# Nanobody variants against the outer-membrane lipoprotein LolB

Target, LolB from Oxalobacteraceae: MLKKLLPLTLVCLSLSACSTLSSPFSSGAAPSANTVAPYREQVELTGRLNVVYQKDDKPESATVNFNWQQTAQRTDVTLYSPVGSTLATIAVTPREAVLTQSGKAPRSAPDVDTLSAQMLGWSLPVSGLRDWLQGYAVGADGKRFVASPANDSVTTKDGWRLRYVSWQEVGQNAADKTPGALPQPRRIDAERNASAQADAVSLRIVLDPAPSAPAP

Starting nanobody, numbered sequentially along the chain: DVQLVESGGGLVQPGGSLRLSCAASGFTFSLHSMGWFRQAPGKEREFIGAIMGFFGTTYYEVSEKGRFTISRDNSKNTLYLQMNSLRPEDTAVYYCAALSPTDGPFRVDYWGQGTLVTVSS

Predicted starting complex, target first:
Amino acid sequence: MLKKLLPLTLVCLSLSACSTLSSPFSSGAAPSANTVAPYREQVELTGRLNVVYQKDDKPESATVNFNWQQTAQRTDVTLYSPVGSTLATIAVTPREAVLTQSGKAPRSAPDVDTLSAQMLGWSLPVSGLRDWLQGYAVGADGKRFVASPANDSVTTKDGWRLRYVSWQEVGQNAADKTPGALPQPRRIDAERNASAQADAVSLRIVLDPAPSAPAP
Amino acid sequence: DVQLVESGGGLVQPGGSLRLSCAASGFTFSLHSMGWFRQAPGKEREFIGAIMGFFGTTYYEVSEKGRFTISRDNSKNTLYLQMNSLRPEDTAVYYCAALSPTDGPFRVDYWGQGTLVTVSS
């Protein structure tokens, strides 16, 4: 009768390993009609990212295309060259982050932002981006920020300065001509000043229109 | 009609200081990253540094770090270059530039006409 409880215990432990990447915005009230849509735990986004960062003795830049696949349990980011070659993949769960550069062995760490800085040469703030890409943030005052054309900038508690520079035009999809459509971010600028702990980083994010825009 | 008009150039002795200004019009200044470049006689035009649009994060070529300071005043649509401890090799035409918002930090969309700085005793 040895080990009868071990199989049941292992099954229970493996099931509890399916935890979530919590967002403070997933249970919040819907924003007003002049703000972004309610936060979604499951979303797929594509776009372009330009980064400016200090490397050794001069500023450097990189431009990549990206795919962002998000669920409550994980985030998968793929970075592509402008010609479509995969440059890196990043998978984030509550337990760890794993970054794989094309042609290299994967690396893992608990902190994705530090891992990306070490492997890419610049910090990709994946945990913040889960909120920022949808127009949500926690401000430096600890309060909820919800982006709109009338309220388009915030400083986050982590010292990132965000500007929602432009919005998808109503009907970027030709079928979506409906007046009163909720604003969707198009260009997001995110900047962090140099400090004793980190060099300055400037991100310009341009989102493609949502692929599931409503049909009439 | 985009215009970038530099001013404040002139003759200065070695060790001196100058502040250059660039008045901008014809575009939304606060949305554009701006840069300073220079061209010494017989040389290629070279990058000095950039300043990002709304928040004003700055980036410099390290060889000019500490002597040159880039700033902007979005309420006046004006870009500045403060140059200190000037040397004869700083003699050049100085250009302000509006940088592309989408093509990377150093691609120039619009050039100014330039202002001459001469460092000589």
């Amino acid at each position: 009768m040895l080990k009868k409880l071990l199989p049941l215990t292992l099954v229970c432990l493996s099931l509890s390993a399916c935890s979530t990447l919590s967002s403070p915005f997933s249970s919040g009230a819907a924003p007003s009609a002049n703000t972004v849509a309610p936060y979604r735990e499951q979303v797929e986004l594509t776009g372009r990212l330009n980064v400016v960062y200090q490397k050794d003795d001069k500023p450097e830049s990189a431009t990549v295309n990206f795919n962002w696949q998000q669920t409550a349990q994980r985030t998968d980011v793929t970075l592509y060259s402008p010609v479509g070659s995969t440059l890196a993949t990043i998978a984030v769960t509550p337990r760890e982050a794993v970054l794989t550069q094309s042609g290299k062995a994967p690396r893992s760490a608990p902190d994705v932002d530090t891992l990306s800085a070490q492997m890419l040469g610049w910090s990709l703030p994946v945990s913040g981006l889960r909120d920022w890409l949808q127009g949500y943030a926690v401000g430096a005052d600890g309060k909820r920020f919800v982006a709109s054309p009338a309220n388009d900038s915030v400083t986050t508690k982590d010292g990132w300065r965000l500007r929602y520079v432009s919005w998808q035009e109503v009907g970027q999809n030709a079928a979506d001509k409906t007046p009163g459509a909720l604003p969707q971010p198009r260009r997001i600028d995110a900047e962090r000043n140099a400090s004793a702990q980190a060099d300055a980083v400037s991100l310009r994010i341009v989102l493609d229109p949502a692929p599931s825009a409503p049909a009439p | 009609d985009v215009q970038l008009v530099e001013s404040g150039g002139g003759l200065v002795q070695p060790g001196g200081s100058l502040r250059l200004s660039c008045a901008a019009s014809g575009f939304t200044f606060s949305l554009h990253s701006m840069g300073w470049f220079r061209q010494a006689p017989g040389k290629e035009r070279e990058f000095i540094g950039a300043i990002m649009g709304f928040f004003g994060t700055t980036y410099y070529e390290v060889s000019e770090k500490g002597r040159f300071t880039i700033s902007r005043d979005n309420s006046k649509n004006t870009l500045y270059l403060q140059m200190n401890s000037l040397r004869p090799e700083d003699t050049a035409v100085y250009y302000c530039a509006a940088l592309s918002p989408t093509d990377g930090p150093f691609r120039v969309d619009y050039w100014g006409q330039g202002t001459l700085v001469t460092v000589s005793s």

All structures and outcomes here come from computational prediction and scoring of the binding interface, not from measurement.

## The aromatic residues of CDR2

The first step swaps Y to I at position 59 of the binder. The tyrosine rests against the target's V52, Y53, P59, A200 and S202, and hydrogen bonds to both the side chain and the backbone of S202. Predicted binding is greatly reduced, and the starting sequence remains the working design. The variant has no reliable placement on the target. Isoleucine is still hydrophobic, but it probably cannot replace the ring's reach or the hydroxyl's hydrogen bonds.

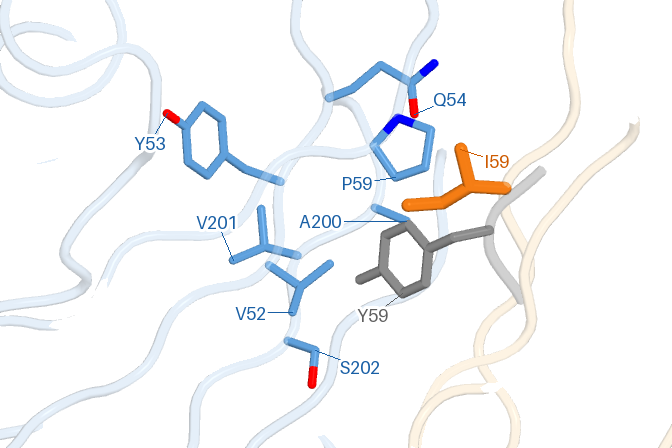
Y to I at position 59, with the old side chain in gray, the new one in orange, and target residues including V52, Y53, P59 and S202 in blue. In every panel, a dashed line is a polar contact in that particular model; the text goes by what most predictions agree on, which may be fewer bonds.

Next comes F to N at position 55. The binder's phenylalanine lies against target residues R161, L162, R163 and E191, and its backbone hydrogen bonds to R161. This variant ranks far lower, so F55 stays. No trustworthy complex emerges. Although the patch is mostly charged, arginine and glutamate have nonpolar stems, which a broad ring likely covers much better than a small polar amide.

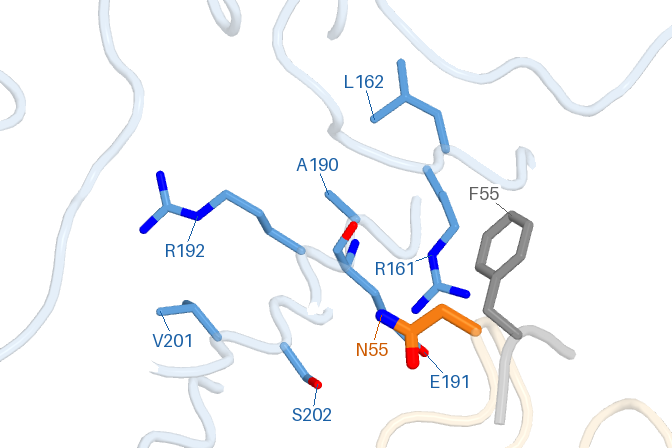
F to N at position 55, overlaid on the earlier pose, with target R161, L162 and E191.

## The edge of CDR3

The swap is T to D at position 102, where the threonine has no consistent contact with the target. Computed binding goes up, and D102 enters the working design. The aspartate only grazes the target's T63 and R204, while the backbone of binder T57 gains a hydrogen bond to target E191. A negative charge near R204 may help electrostatically, although no salt bridge appears.

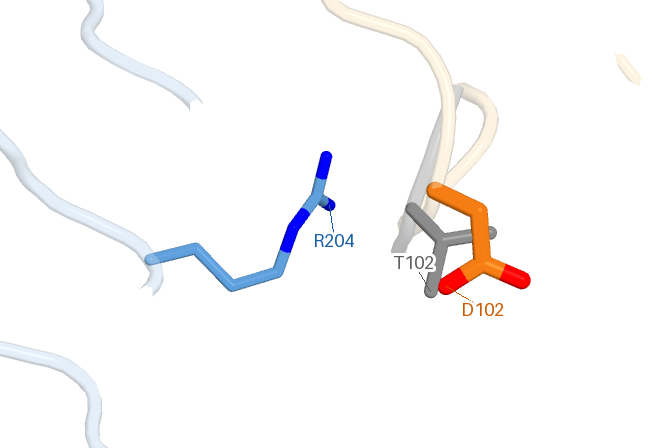
T to D at position 102, with target R204.

## Positions 54 and 59 in CDR2

This step changes F to L at position 54, whose ring leans on the target's R163. The result is far inferior by the score, and the swap is dropped. The model cannot place the variant with confidence. A flat aromatic face can lie along an arginine's charged group, an interaction that branched leucine probably fails to reproduce.

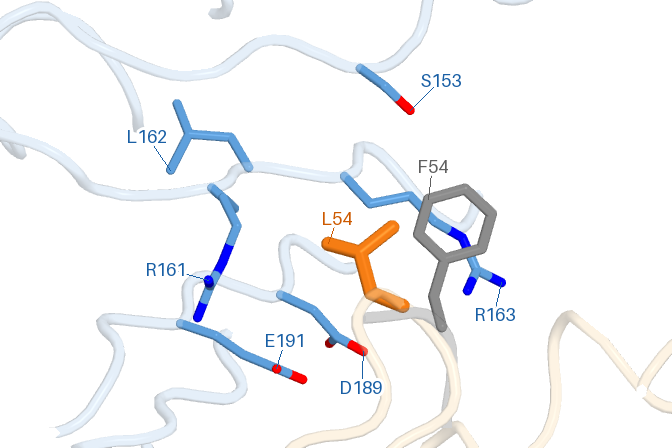
F to L at position 54, with target R161, R163, D189 and E191.

The following swap is Y to P at position 59. In the working design, the tyrosine contacts target V52, Y53, P59, A200 and S202, with hydrogen bonds to the V52 and S202 backbones and the S202 side chain. Computed binding goes down sharply, and the tyrosine is retained. There is no dependable pose to inspect. Proline removes the ring, the hydroxyl and the backbone NH, so it likely gives up these contacts and may also distort the binder's strand.

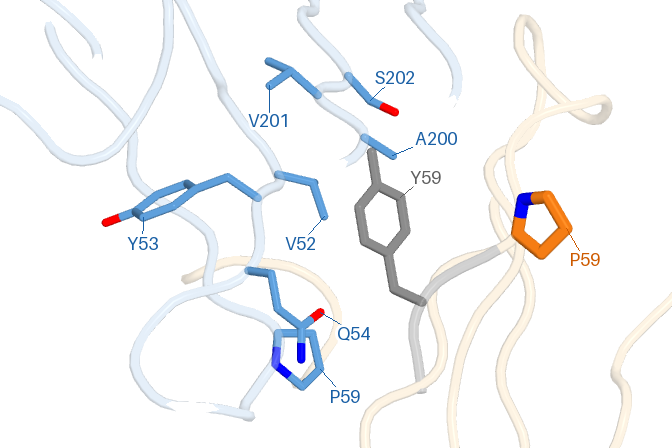
Y to P at position 59, overlaid on the earlier pose, with target V52, Y53, A200 and S202.

## The CDR3 phenylalanine

In CDR3, the step is F to L at position 106, where the ring sits against the target's V52 and P59. The variant ranks far below the working design and is set aside. Its binding geometry is uncertain. Both target residues are nonpolar, so leucine is a reasonable chemical match, which suggests that the ring's size or flat shape matters.

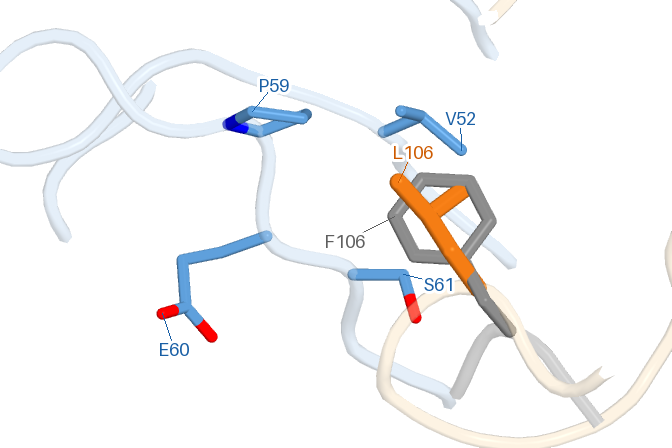
F to L at position 106, with target V52, P59, E60 and S61.

At the same site, F to Y at position 106 adds a hydroxyl to the ring that meets target V52 and P59. Predicted binding is strongly reduced, leaving F106 in place. Again the model settles on no convincing arrangement. The hydroxyl may crowd its neighbors or be buried without a partner. Together with the leucine result, this points to a snug nonpolar site.

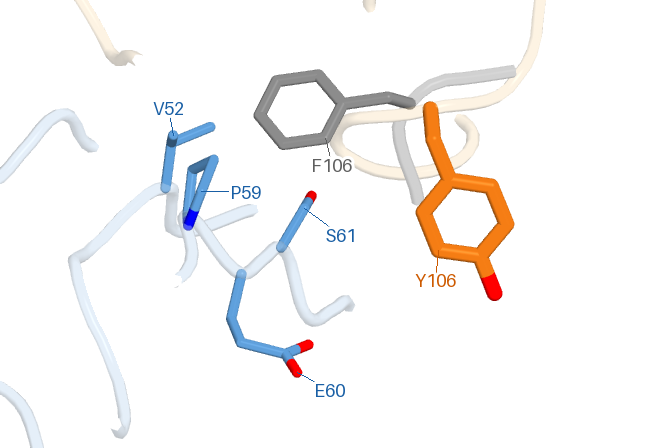
F to Y at position 106, overlaid on the earlier pose, with target V52, P59 and S61.

## Small residues in CDR2 and CDR3

The next step makes the swap G to K at position 56, a CDR2 glycine that just brushes the target's E191. Predicted binding is essentially unchanged, and the working design keeps glycine. Lysine has the same marginal contact and forms no salt bridge. Its side chain probably points toward solvent, gaining little from the opposite charge nearby.

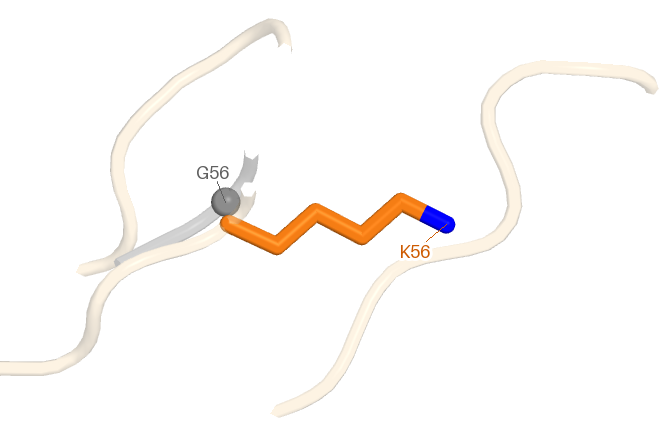
G to K at position 56, with no target residue near enough to be drawn.

In CDR3, S to A at position 100 removes the hydroxyl from a serine with no lasting target contact. The two designs rank about level, so S100 remains. Alanine does not engage the target either. Binder Y59 loses its packing against target S202, at no evident cost. The serine hydroxyl seems to contribute little to this interface.

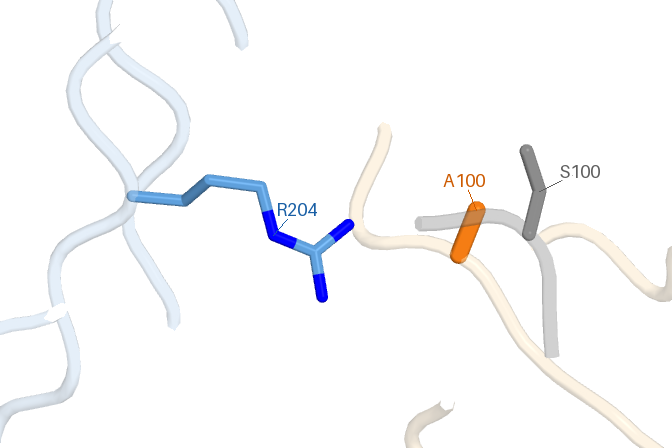
S to A at position 100, with target R204.

Back in CDR2, the swap is T to N at position 57. The threonine's side chain hydrogen bonds to the target's R161 and E191, and its backbone also bonds to E191. Computed binding falls steeply, and T57 is kept. The variant cannot be positioned reliably. Asparagine can also donate and accept hydrogen bonds, but its polar atoms lie farther from the backbone, probably out of register with these partners.

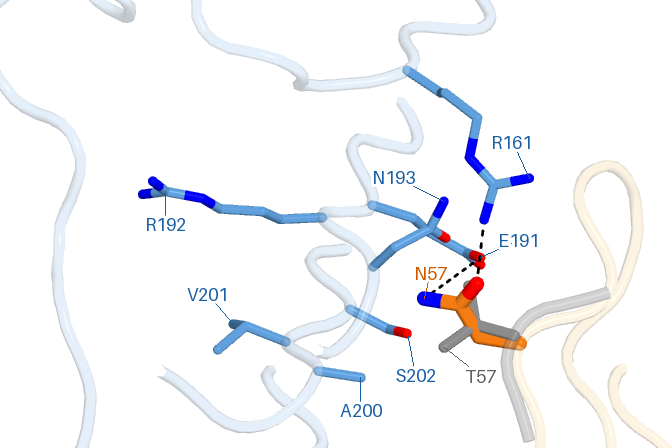
T to N at position 57, with target R161, E191 and N193.

## CDR1 beside the target's V165

This step swaps L to D at position 31, where leucine makes a nonpolar contact with the target's V165. Predicted binding is improved, and D31 joins D102 in the working design. The aspartate trades that contact for a salt bridge with target R163. On this arginine-rich surface, pairing a charge appears to be worth more than a small hydrophobic contact.

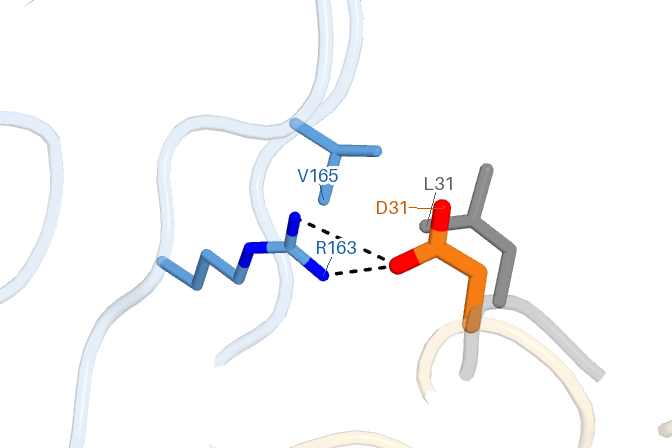
L to D at position 31, with target R163 and V165.

## CDR2 against the target's strands

The swap Y to I at position 59 now recurs, with both new aspartates present. Here the tyrosine nestles among target V52, Y53, Q54, P59 and A200, hydrogen bonding to the backbones of V52, V201 and S202 and to the S202 side chain. The variant ranks far lower, and Y59 stays.

This time the modelled complex can be read. Isoleucine keeps only the contacts with target V52 and P59 and makes no hydrogen bonds. Backbone hydrogen bonds from binder Y60 to target Q54 and from binder G104 to target S61 also disappear. The tyrosine thus seems to link separate stretches of the target and help seat other parts of the binder.

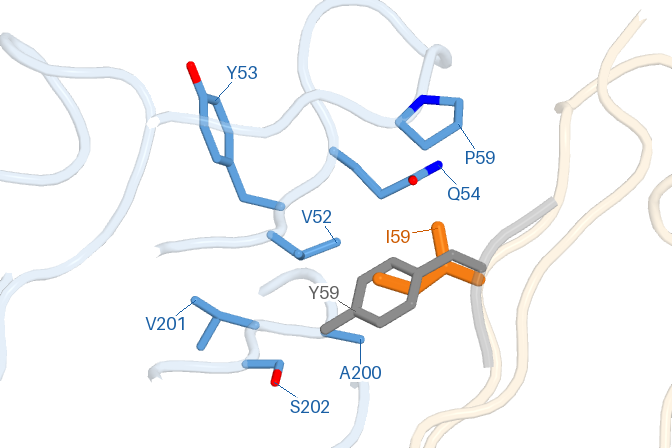
Y to I at position 59, with target V52, Q54, P59, V201 and S202.

Next is F to M at position 55, replacing the ring that covers target R161, L162, R163 and E191. The variant is inferior by the score and is not carried forward. Methionine preserves the backbone hydrogen bond to R161 and much of the packing, but touches target D189 in place of R163. The loss is milder than with asparagine earlier, suggesting that nonpolar bulk does part of the job and an aromatic face against R163 adds more.

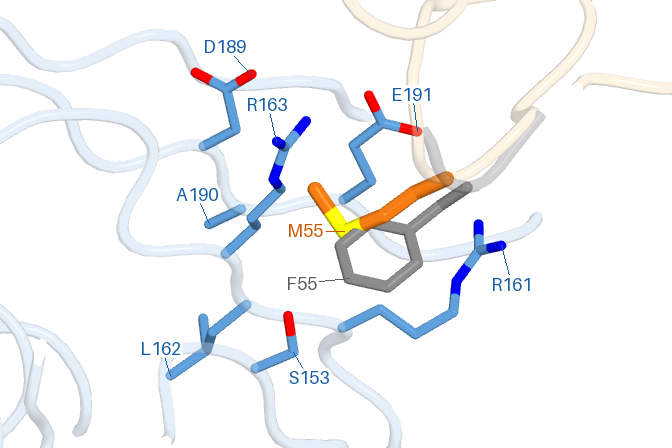
F to M at position 55, with target R161, L162, R163, D189 and E191.

One residue over, the step is F to S at position 54, removing the ring that rests on the target's R163. This variant ranks higher, and S54 becomes part of the working design. Serine fits against target R163 and D189 and hydrogen bonds to both.

New hydrogen bonds also form from the binder's backbone: S30 to target R163, D31 to target R187, and F55 to target E191. The one from binder G104 to target S61 is lost. A small polar residue probably lets CDR1 and CDR2 settle closer to the charged strands, more than repaying the loss of the ring.

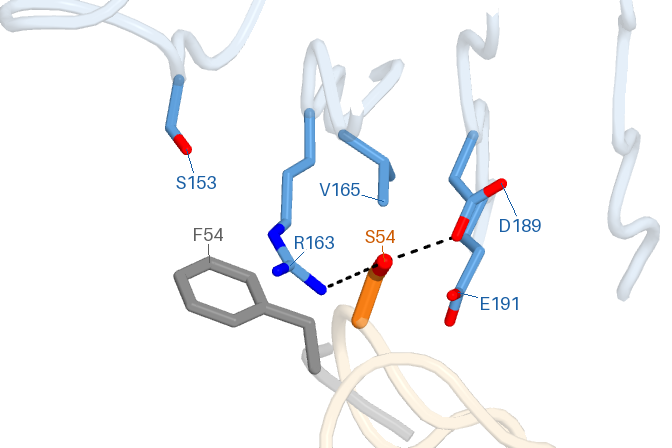
F to S at position 54, with target R163, V165, D189 and E191.

## Around the target's R204 and R163

In CDR3, the swap is P to A at position 101, a proline in only glancing contact with target R204. Computed binding holds about steady, so proline is retained. Alanine packs against R204, and its backbone hydrogen bonds to target N50. These added contacts bring no clear benefit, perhaps because the loop also loses proline's rigidity.

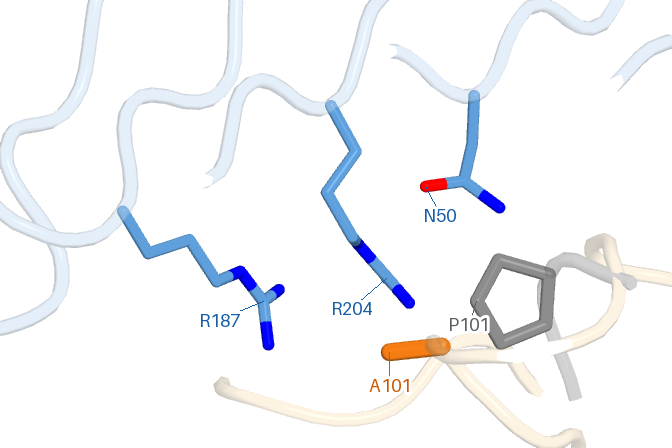
P to A at position 101, with target N50, R187 and R204.

The next swap is S to L at position 54, where serine hydrogen bonds to the target's R163 and D189. Predicted binding is greatly reduced, and serine stays. Leucine touches both residues but bonds to neither. Binder D31 loses its salt bridge to R163, and the backbones of binder S30 and F55 lose their bonds to target R163 and E191, respectively. A new hydrogen bond from binder T57 to target N193 does not compensate. Leucine likely disrupts the polar network without offering the flat face that phenylalanine had.

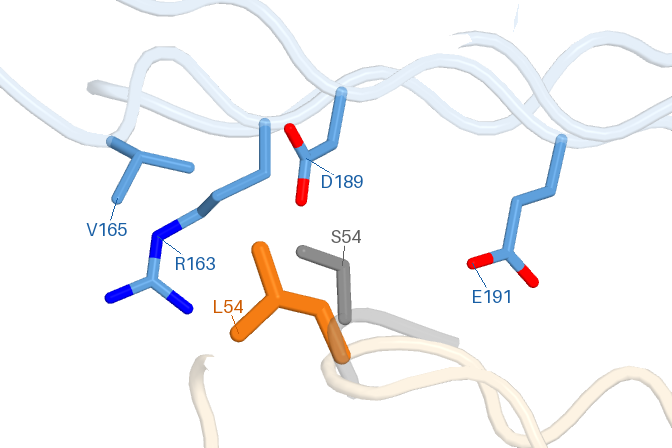
S to L at position 54, with target R163, V165, D189 and E191.

In CDR1, S to G at position 33 removes a side chain that only skims the target's R204. The ranking hardly moves, and the working design keeps S33. Glycine has no steady contact with the target. Elsewhere, binder G104 regains its backbone hydrogen bond to target S61, while binder F106 loses contact with that residue. The serine side chain appears to matter little in this design.

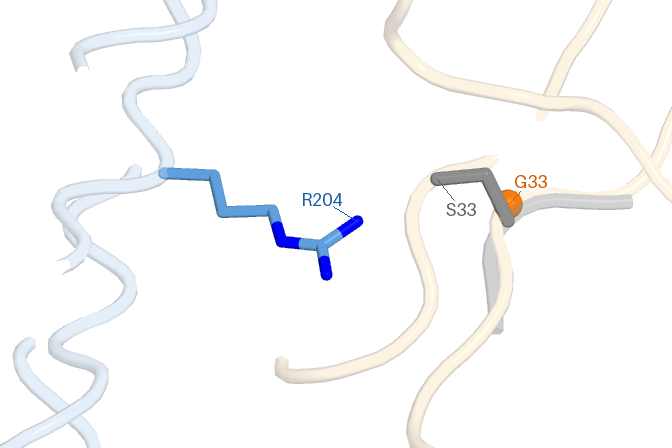
S to G at position 33, with target R204.

Another step changes S to R at position 54, again replacing the hydroxyl that links target R163 and D189. Computed binding goes far down, so S54 is kept. No credible bound arrangement is predicted. Arginine could in principle pair with D189, but it is probably too long for the site, and it brings a positive charge next to R163.

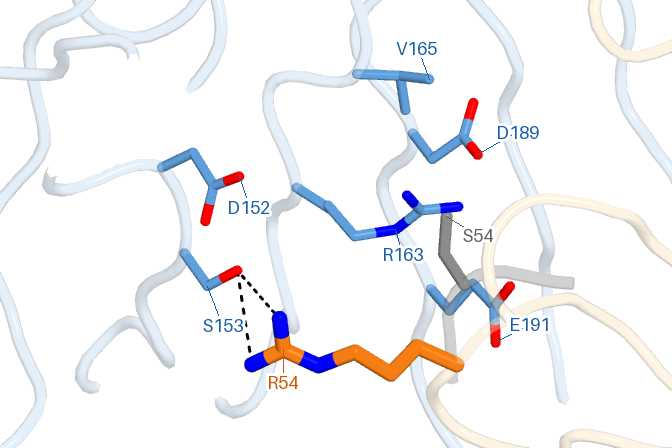
S to R at position 54, with target D152, R163, D189 and E191.

## The whole interface

The best design overall carries T to D at position 102, L to D at position 31 and F to S at position 54. It ranks far higher than the start, and its interface is predicted with confidence.

Final nanobody: DVQLVESGGGLVQPGGSLRLSCAASGFTFSDHSMGWFRQAPGKEREFIGAIMGSFGTTYYEVSEKGRFTISRDNSKNTLYLQMNSLRPEDTAVYYCAALSPDDGPFRVDYWGQGTLVTVSS

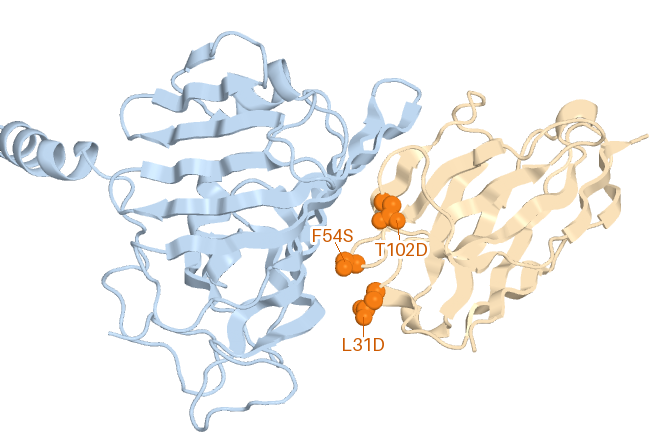
The whole final complex, with the target in pale blue, the binder in pale orange, and side chains that differ from the start as orange spheres.

The predictions favor a binder that engages two patches of LolB, chiefly through CDR2. The less charged patch, around target V52, P59 and S202, prefers particular aromatic residues. Tyrosine at binder position 59 combines broad packing with hydrogen bonds, and neither isoleucine nor proline replaces it. At binder position 106, phenylalanine is strongly favored over both leucine and tyrosine. Binder F47 and M52 also pack here, though no step tests them.

The charged patch, formed by target R161, R163, R187, D189 and E191, favors phenylalanine at binder position 55 with short polar side chains around it: serine at 54, threonine at 57, and aspartate at 31 to pair with R163. Aspartate is also favored at binder position 102, near target R204. Binder positions 33, 56, 100 and 101 each tolerate the one swap tried, without a clear gain.

For predicted binding, the changes to avoid are removing the rings at 55, 59 or 106, adding a hydroxyl at 106, putting asparagine at 57, and placing leucine or arginine at 54. At these binder positions, staying within a chemical class is often not enough, and the shape of the side chain and the placement of its polar atoms appear to count as much.